# Side-chain swaps at a nanobody interface with VapC

The nanobody covers a mostly helical surface of ribonuclease VapC from Campylobacterota, where aliphatic and aromatic side chains lie among charged ones. All structures and binding effects described here come from computation rather than measurement.

Target sequence: MMVYLDTNVLIYASVNQGTEKKRQALDLIERLIDSETLMLSTLVLQEFVFTLAKLKISNEIIKRDSDFYFGFVGVEYDYGTLREAVDSCCQGDSCKNINDIIHLYLAQKSKCKKLITFDKDFKKLAPPSTLKIEILS

Starting nanobody: QVQLVESGGGLVQPGGSLRLSCAASGSISSLNEIGWYRQAPGEQRESVASMYKNGGTYYADSVKGRFTISRDNAKNTVALQMNSLKPEDTAVYYCHALQLSNSELLEYWGQGTQVTVSS

Predicted structure:
């Protein structure tokens, strides 16, 4: 059973913002690695690098942490995935959430049973019935 | 903590080959990533090749097809076979590893081994 992680889990694992969510994120990541169930995507890594850069994290740390997470990338989005996401978001008036919609398609494409995030808004995006959304608090 | 010790560097002519080895003090199977970085004089350190716990590999574009990373579980080492060497491969090569343990991402570096490609 594969588990897809949203980018904010990796952000909390890398950025110390009062520490409880960081420890929660790192513990989760470690458990998923140990059980060989961690799924990351190229979109997650793209957003991770962008977000750390916006937070003024040094390139040395960005490279170190992205090198670690590249080992768990198992799915990439392509033209077809993006086109389907655009069609979906235009029908549902949710295009401000285009990246989250792509995450849902990638979790489905990689046959994940669960997507884990700190973002409560994921449940509002009508996830496929085969994908359980777990919100961390 | 894990200690990394490189060996196998040296002077070689262009077109030649070298094999670098990295010995780890703990089991390499406990490392999430192990691989090689290099730093040429006046340059920033760059990743060259990596091997992940799941068997996946990464190679920098500048070395693809010429370098091969491999693991020897019996010797508890990771090797970098470097073929068709060019003067631009001249650098100090560092063994590097990453480990997530006890909810902490740990980074390990070797001391480095010099590779010089010169006619």

Numbering is sequential along each chain, not by antibody convention. At the outset, the binder's CDR3 loop spans target I29, E30, R64, D67 and F68, while CDR1 meets F68 and CDR2 meets D67 and G71. Binder framework residues Y37 and S47 hydrogen-bond to target D67 and K63, respectively. Each mutant is made from the parent, the best nanobody so far.

## CDR3 and CDR2 on the helical face

The first mutant combines L100H and L105I. Both leucines rest on target F68, and binder L100 also touches target I29 and E30. Per the model, the pair probably lowers affinity sharply. No reliable complex emerges, possibly because a polar imidazole suits this nonpolar patch poorly, though either swap could be responsible.

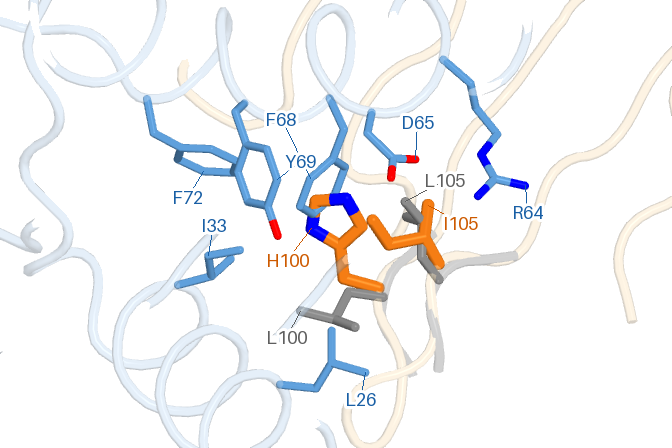
L100H and L105I overlaid on the parent's pose near target L26, F68 and Y69, with old side chains gray, new ones orange and target residues blue. These views use one predicted model apiece and draw its polar contacts as dashes; a bond that most other predictions lack is treated as absent in the text.

Y52N replaces a tyrosine that touches target G71 and bonds to the D67 backbone, and S103R a serine whose backbone bonds to target E30. This mutant is predicted to bind less readily than the parent. Binder N52 retains only the G71 contact. Binder R103 keeps the backbone bond and lies along target R23, L26 and D27. The lost bond or repulsion from R23 may explain the decline.

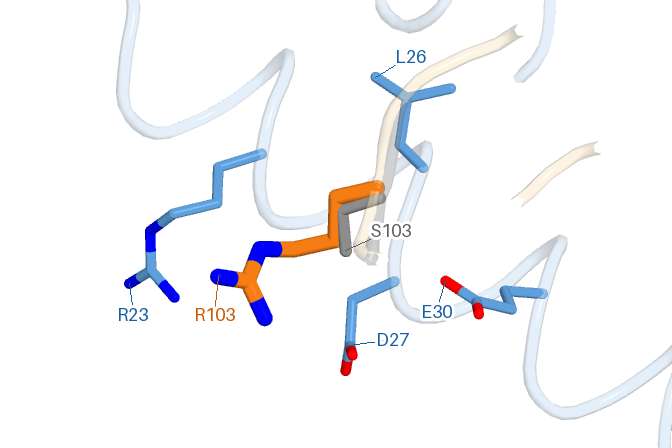
S103R beside target R23, L26, D27 and E30.

Y52R, N54S, L100E and N102M come together. Binder Y52 and N54 bond to the backbone of target D67 and G71, while binder L100 covers the nonpolar patch and N102 makes a backbone bond to target E30. The computation predicts much weaker binding and yields no trustworthy placement. Burying a carboxylate at position 100 is one plausible cost.

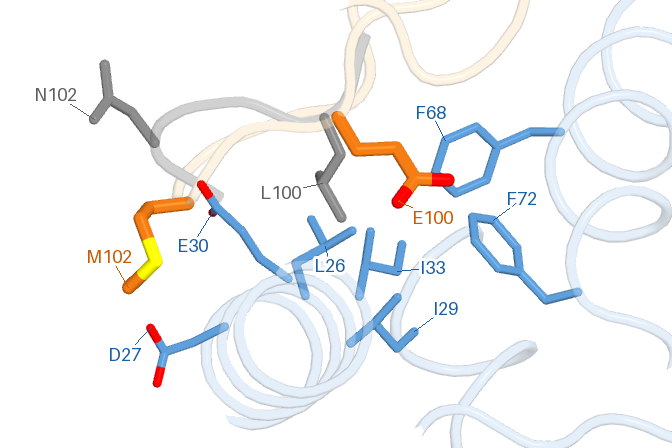
L100E and N102M overlaid on the parent's pose near target I29, E30 and F68.

L100V alone shortens the side chain lying against target I29, E30 and F68. Affinity is estimated to be far below the parent's. The new contacts are uncertain, but valine is also nonpolar, which suggests that this site needs reach as well as hydrophobicity.

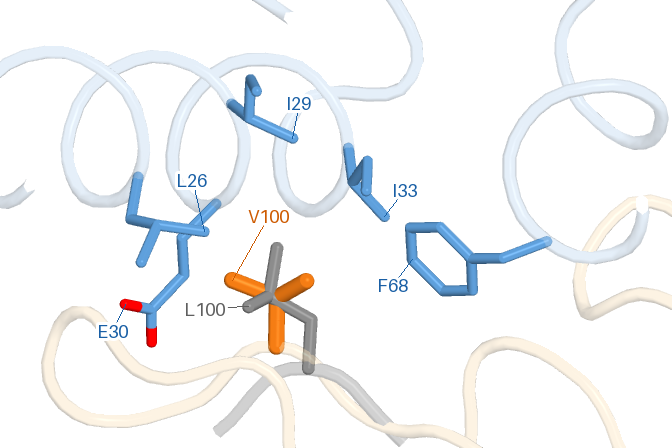
L100V among target L26, I29, E30, I33 and F68.

The next mutant carries N54S, L100H, S101V and S103R. The original residues meet target G71, the nonpolar patch and E30, which binder S101 only grazes. With these swaps, predicted binding is much poorer, and the complex is ill defined. Loss of the leucine is a reasonable suspect, given L100V.

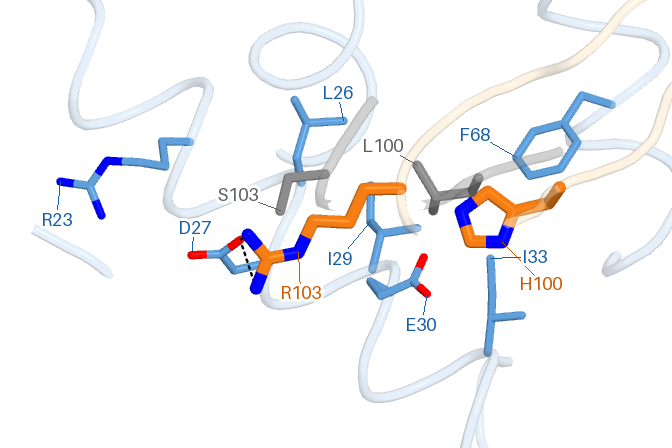
L100H and S103R near target R23, D27, E30 and F68.

N54R replaces the CDR2 asparagine that bonds to the backbone of target G71. The calculation points to a probable gain in affinity, and this mutant becomes the parent. Binder R54 hydrogen-bonds to the backbone of target L38 and F72 and lies against F72, while binder Y52 picks up target F70. Arginine's length and multiple donors probably let it engage carbonyls beyond asparagine's reach.

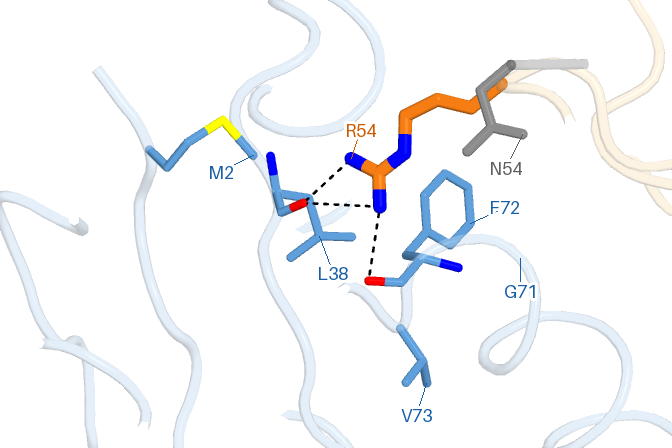
N54R with target M2, L38, G71, F72 and V73.

Y52N, S101N, S103E and L105R alter both loops. Binder Y52 now touches target F70 and G71, the serines lie by target E30 and L26, and the leucine rests on target F68. According to the model, affinity probably falls steeply. Without a dependable structure the cause is unclear, although trading tyrosine and leucine for more polar residues may sacrifice packing.

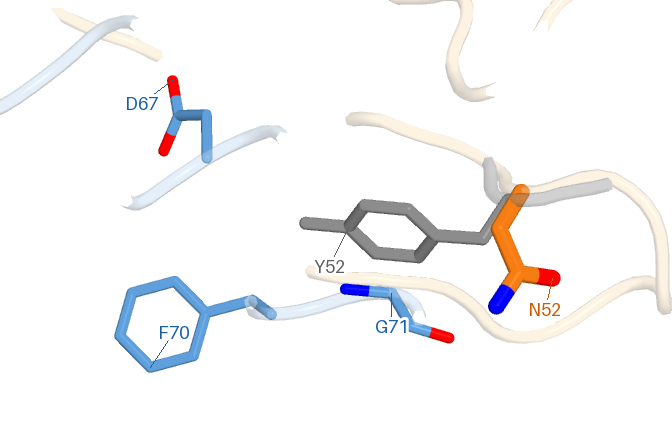
Y52N overlaid on the parent's pose beside target D67, F70 and G71.

## The charged residues around the nonpolar patch

E33R in CDR1 and K53S in CDR2 replace residues with no persistent target contact. The mutant is expected to bind more readily than the parent, and both swaps are carried forward. Binder R33 lies against target D67 and forms a salt bridge with it, whereas binder S53 makes no stable contact. Binder S47 loses its bond to target K63, and binder L98 its contact with D67. Placing a positive charge beside the aspartate is the likeliest benefit, but neither swap is tested alone.

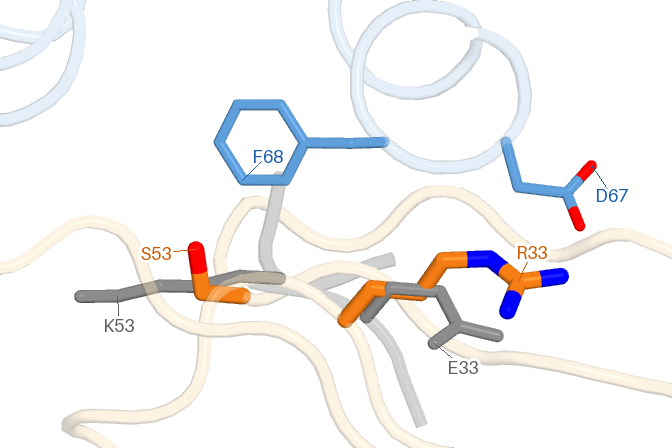
E33R and K53S, shown with target D67 and F68.

L105H and E107G change the CDR3 residues that lean on target F68 and R64, respectively. The screen predicts greatly weakened binding, with no well-defined complex. Histidine may substitute poorly for leucine, while glycine removes an acidic side chain beside the arginine and could loosen the loop.

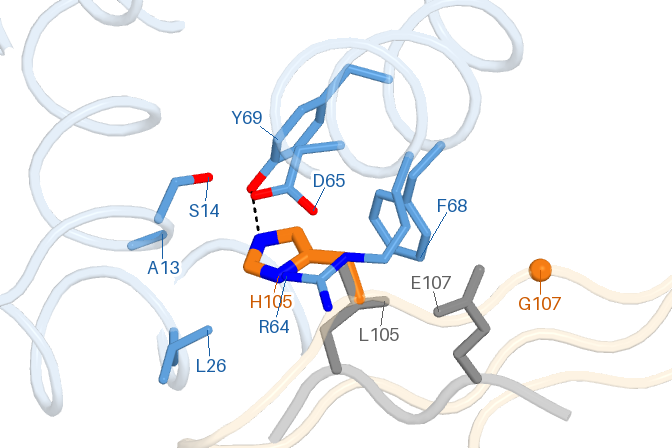
L105H and E107G near target R64, D65, F68 and Y69.

N32E, S101K, N102L and S103I replace a CDR1 contact with target F68 and three small polar residues near target E30, the last also touching L26. Estimated affinity is far lower than the parent's. No reliable contacts are available to explain this, though bulkier side chains might disturb the loop's backbone bonds to E30.

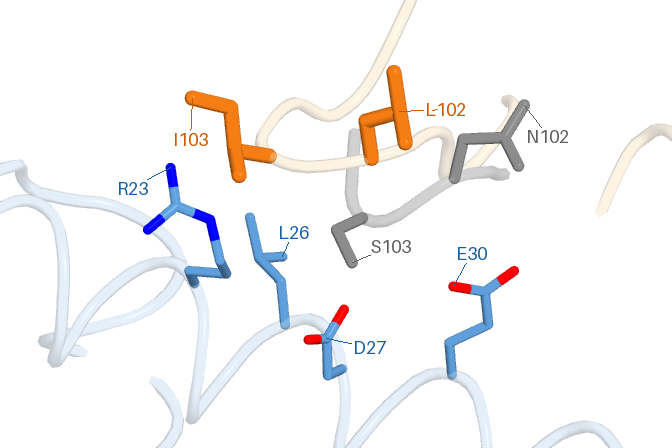
S103I and N102L beside target R23, L26, D27 and E30.

S103R is next paired with E107W. The serine touches target L26 and bonds to E30, and the glutamate rests against target R64. With both swaps made, modelled binding is poorer. Binder R103 forms a salt bridge with target D27 but gives up the E30 bond and again approaches R23. Binder W107 lies on target E60 and R64. Repulsion between the arginines may offset the new bridge, although the tryptophan could also contribute.

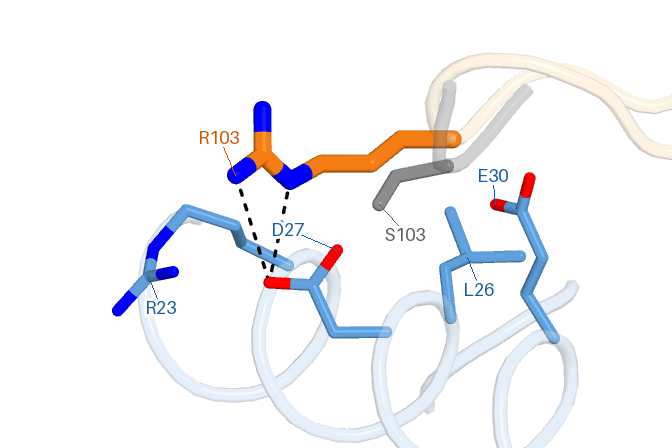
S103R among target R23, L26, D27 and E30.

## The loops around target F68 and F72

S30R, L98A, L100I and L105Q change a serine without lasting target contact and three leucines on target F68. Binder L98 also meets target R64, and binder L100 meets target I29 and E30. The prediction is a probable gain in affinity, making this mutant the parent.

Binder I100 keeps the leucine's contacts and adds target L26. Binder Q105 also touches L26 and hydrogen-bonds to target D65. Binder A98 retains only F68, and binder R33 and Y52 now reach that ring too. R33 exchanges its salt bridge for a bond to the target D67 backbone, while binder R30 makes no stable contact. Repacking around F68 plausibly helps, but no single swap can be credited.

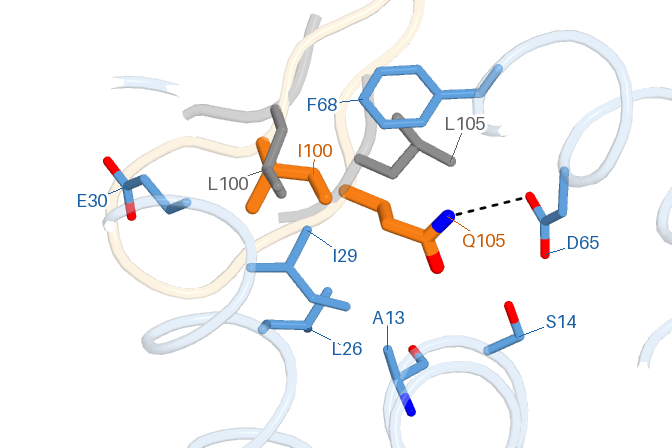
I100 and Q105 of the L100I and L105Q swaps, near target L26, I29, D65 and F68.

R33I removes the arginine that touches target D67 and F68 and bonds to the D67 backbone. Per the model, it probably reduces affinity substantially. Binder I33 touches only F68, and binder Y52, S103 and Q105 lose their contacts with target F68, R23 and L26, respectively. A long hydrogen-bond donor here appears to support the wider interface.

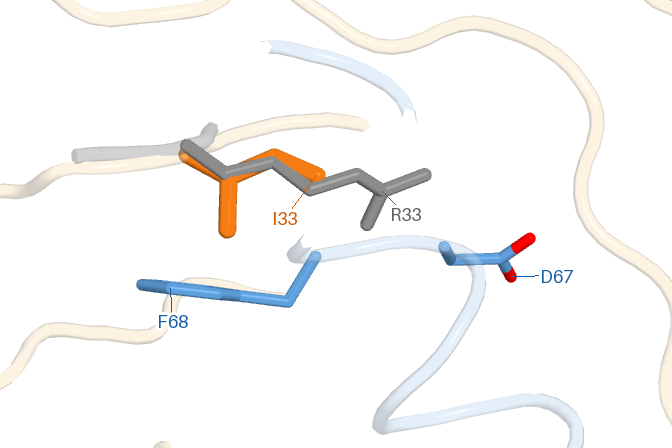
R33I beside target D67 and F68.

S53Y and R54Y put two rings into CDR2. The serine only brushes target I33 and F72, while the arginine lies on F72 and bonds to the target L38 backbone. The mutant is predicted to bind far less readily, and its placement is uncertain. Loss of the arginine's bond and crowding are both possible causes.

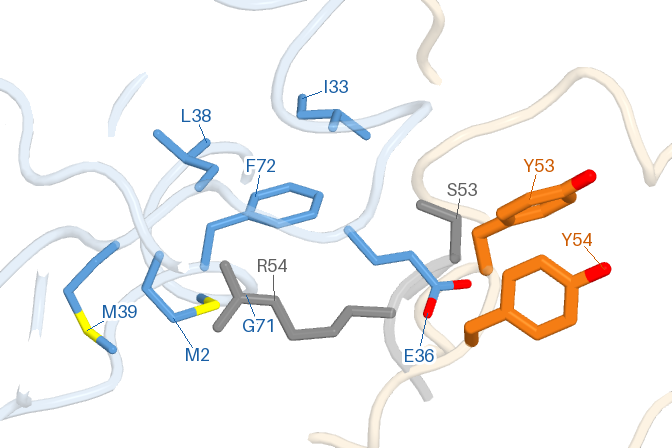
R54Y and S53Y overlaid on the parent's pose near target I33, L38 and F72.

N32H, A98G, N102S and S103G follow. Binder N32 touches target I33 and F68, and the other three meet target F68, E30 and R23, in that order. Computed binding is essentially unchanged, so the parent stays. Binder H32 adds a bond to target D34, S102 preserves the backbone bond to target E30, and G103 makes one to target D27. Binder G98, however, scarcely reaches F68, and Q105 leaves target L26. New bonds may balance lost packing.

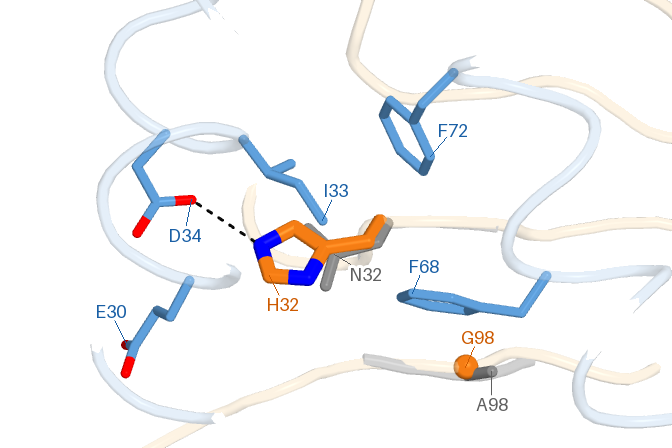
N32H and A98G near target I33, D34 and F68.

S53G, Q99F, I100L and Q105I replace two marginal contacts, the isoleucine on the nonpolar patch and the glutamine bonded to target D65. Affinity is estimated to be much lower than the parent's. The nanobody shifts, with L100 keeping the isoleucine's partners and G53 and F99 making no stable contact. Binder I105 meets target R64, D65, F68 and Y69, and binder R54 and E104 form salt bridges with target E36 and R64. These gains apparently fail to compensate as R54 loses target L38 and F72, and binder N102 its bond to target E30.

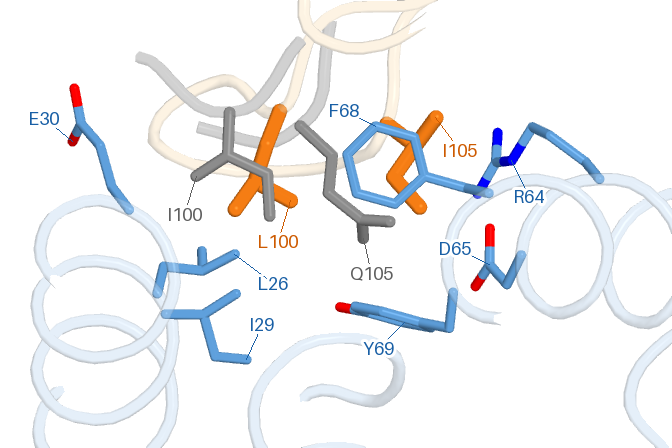
I100L and Q105I among target L26, I29, R64, D65 and F68.

## The whole interface

The best design carries S30R, E33R, K53S, N54R, L98A, L100I and L105Q. It is predicted to bind far better than the starting nanobody, with a confidently modelled interface.

Final nanobody: QVQLVESGGGLVQPGGSLRLSCAASGSISRLNRIGWYRQAPGEQRESVASMYSRGGTYYADSVKGRFTISRDNAKNTVALQMNSLKPEDTAVYYCHAAQISNSEQLEYWGQGTQVTVSS

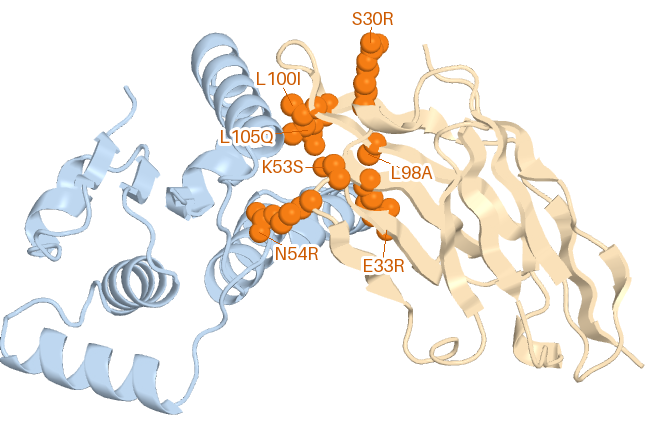
The final complex, with the target pale blue, the binder pale orange and side chains that differ from the start as orange spheres.

The predictions favor a binder that surrounds target F68 and secures the edges with polar contacts. Binder position 100 suits leucine or isoleucine against target L26, I29, E30 and F68. Arginine is favored at binder 33, beside target D67, and at binder 54, reaching target L38 and F72. Single swaps support the importance of all three positions.

Less direct evidence favors binder Y52 against target D67 and G71, binder Q105 bonded to target D65, and binder E107 paired with target R64. Binder Y37, never varied, also bonds to D67. Binder 102 holds target E30 through its backbone, and small residues appear acceptable at binder 98 and 103.

The predictions argue against shorter, polar or charged residues at binder 100 and isoleucine at binder 33. More tentatively, they disfavor arginine at binder 103 beside target R23, paired aromatic rings at binder 53 and 54, and new salt bridges gained at the expense of existing backbone bonds.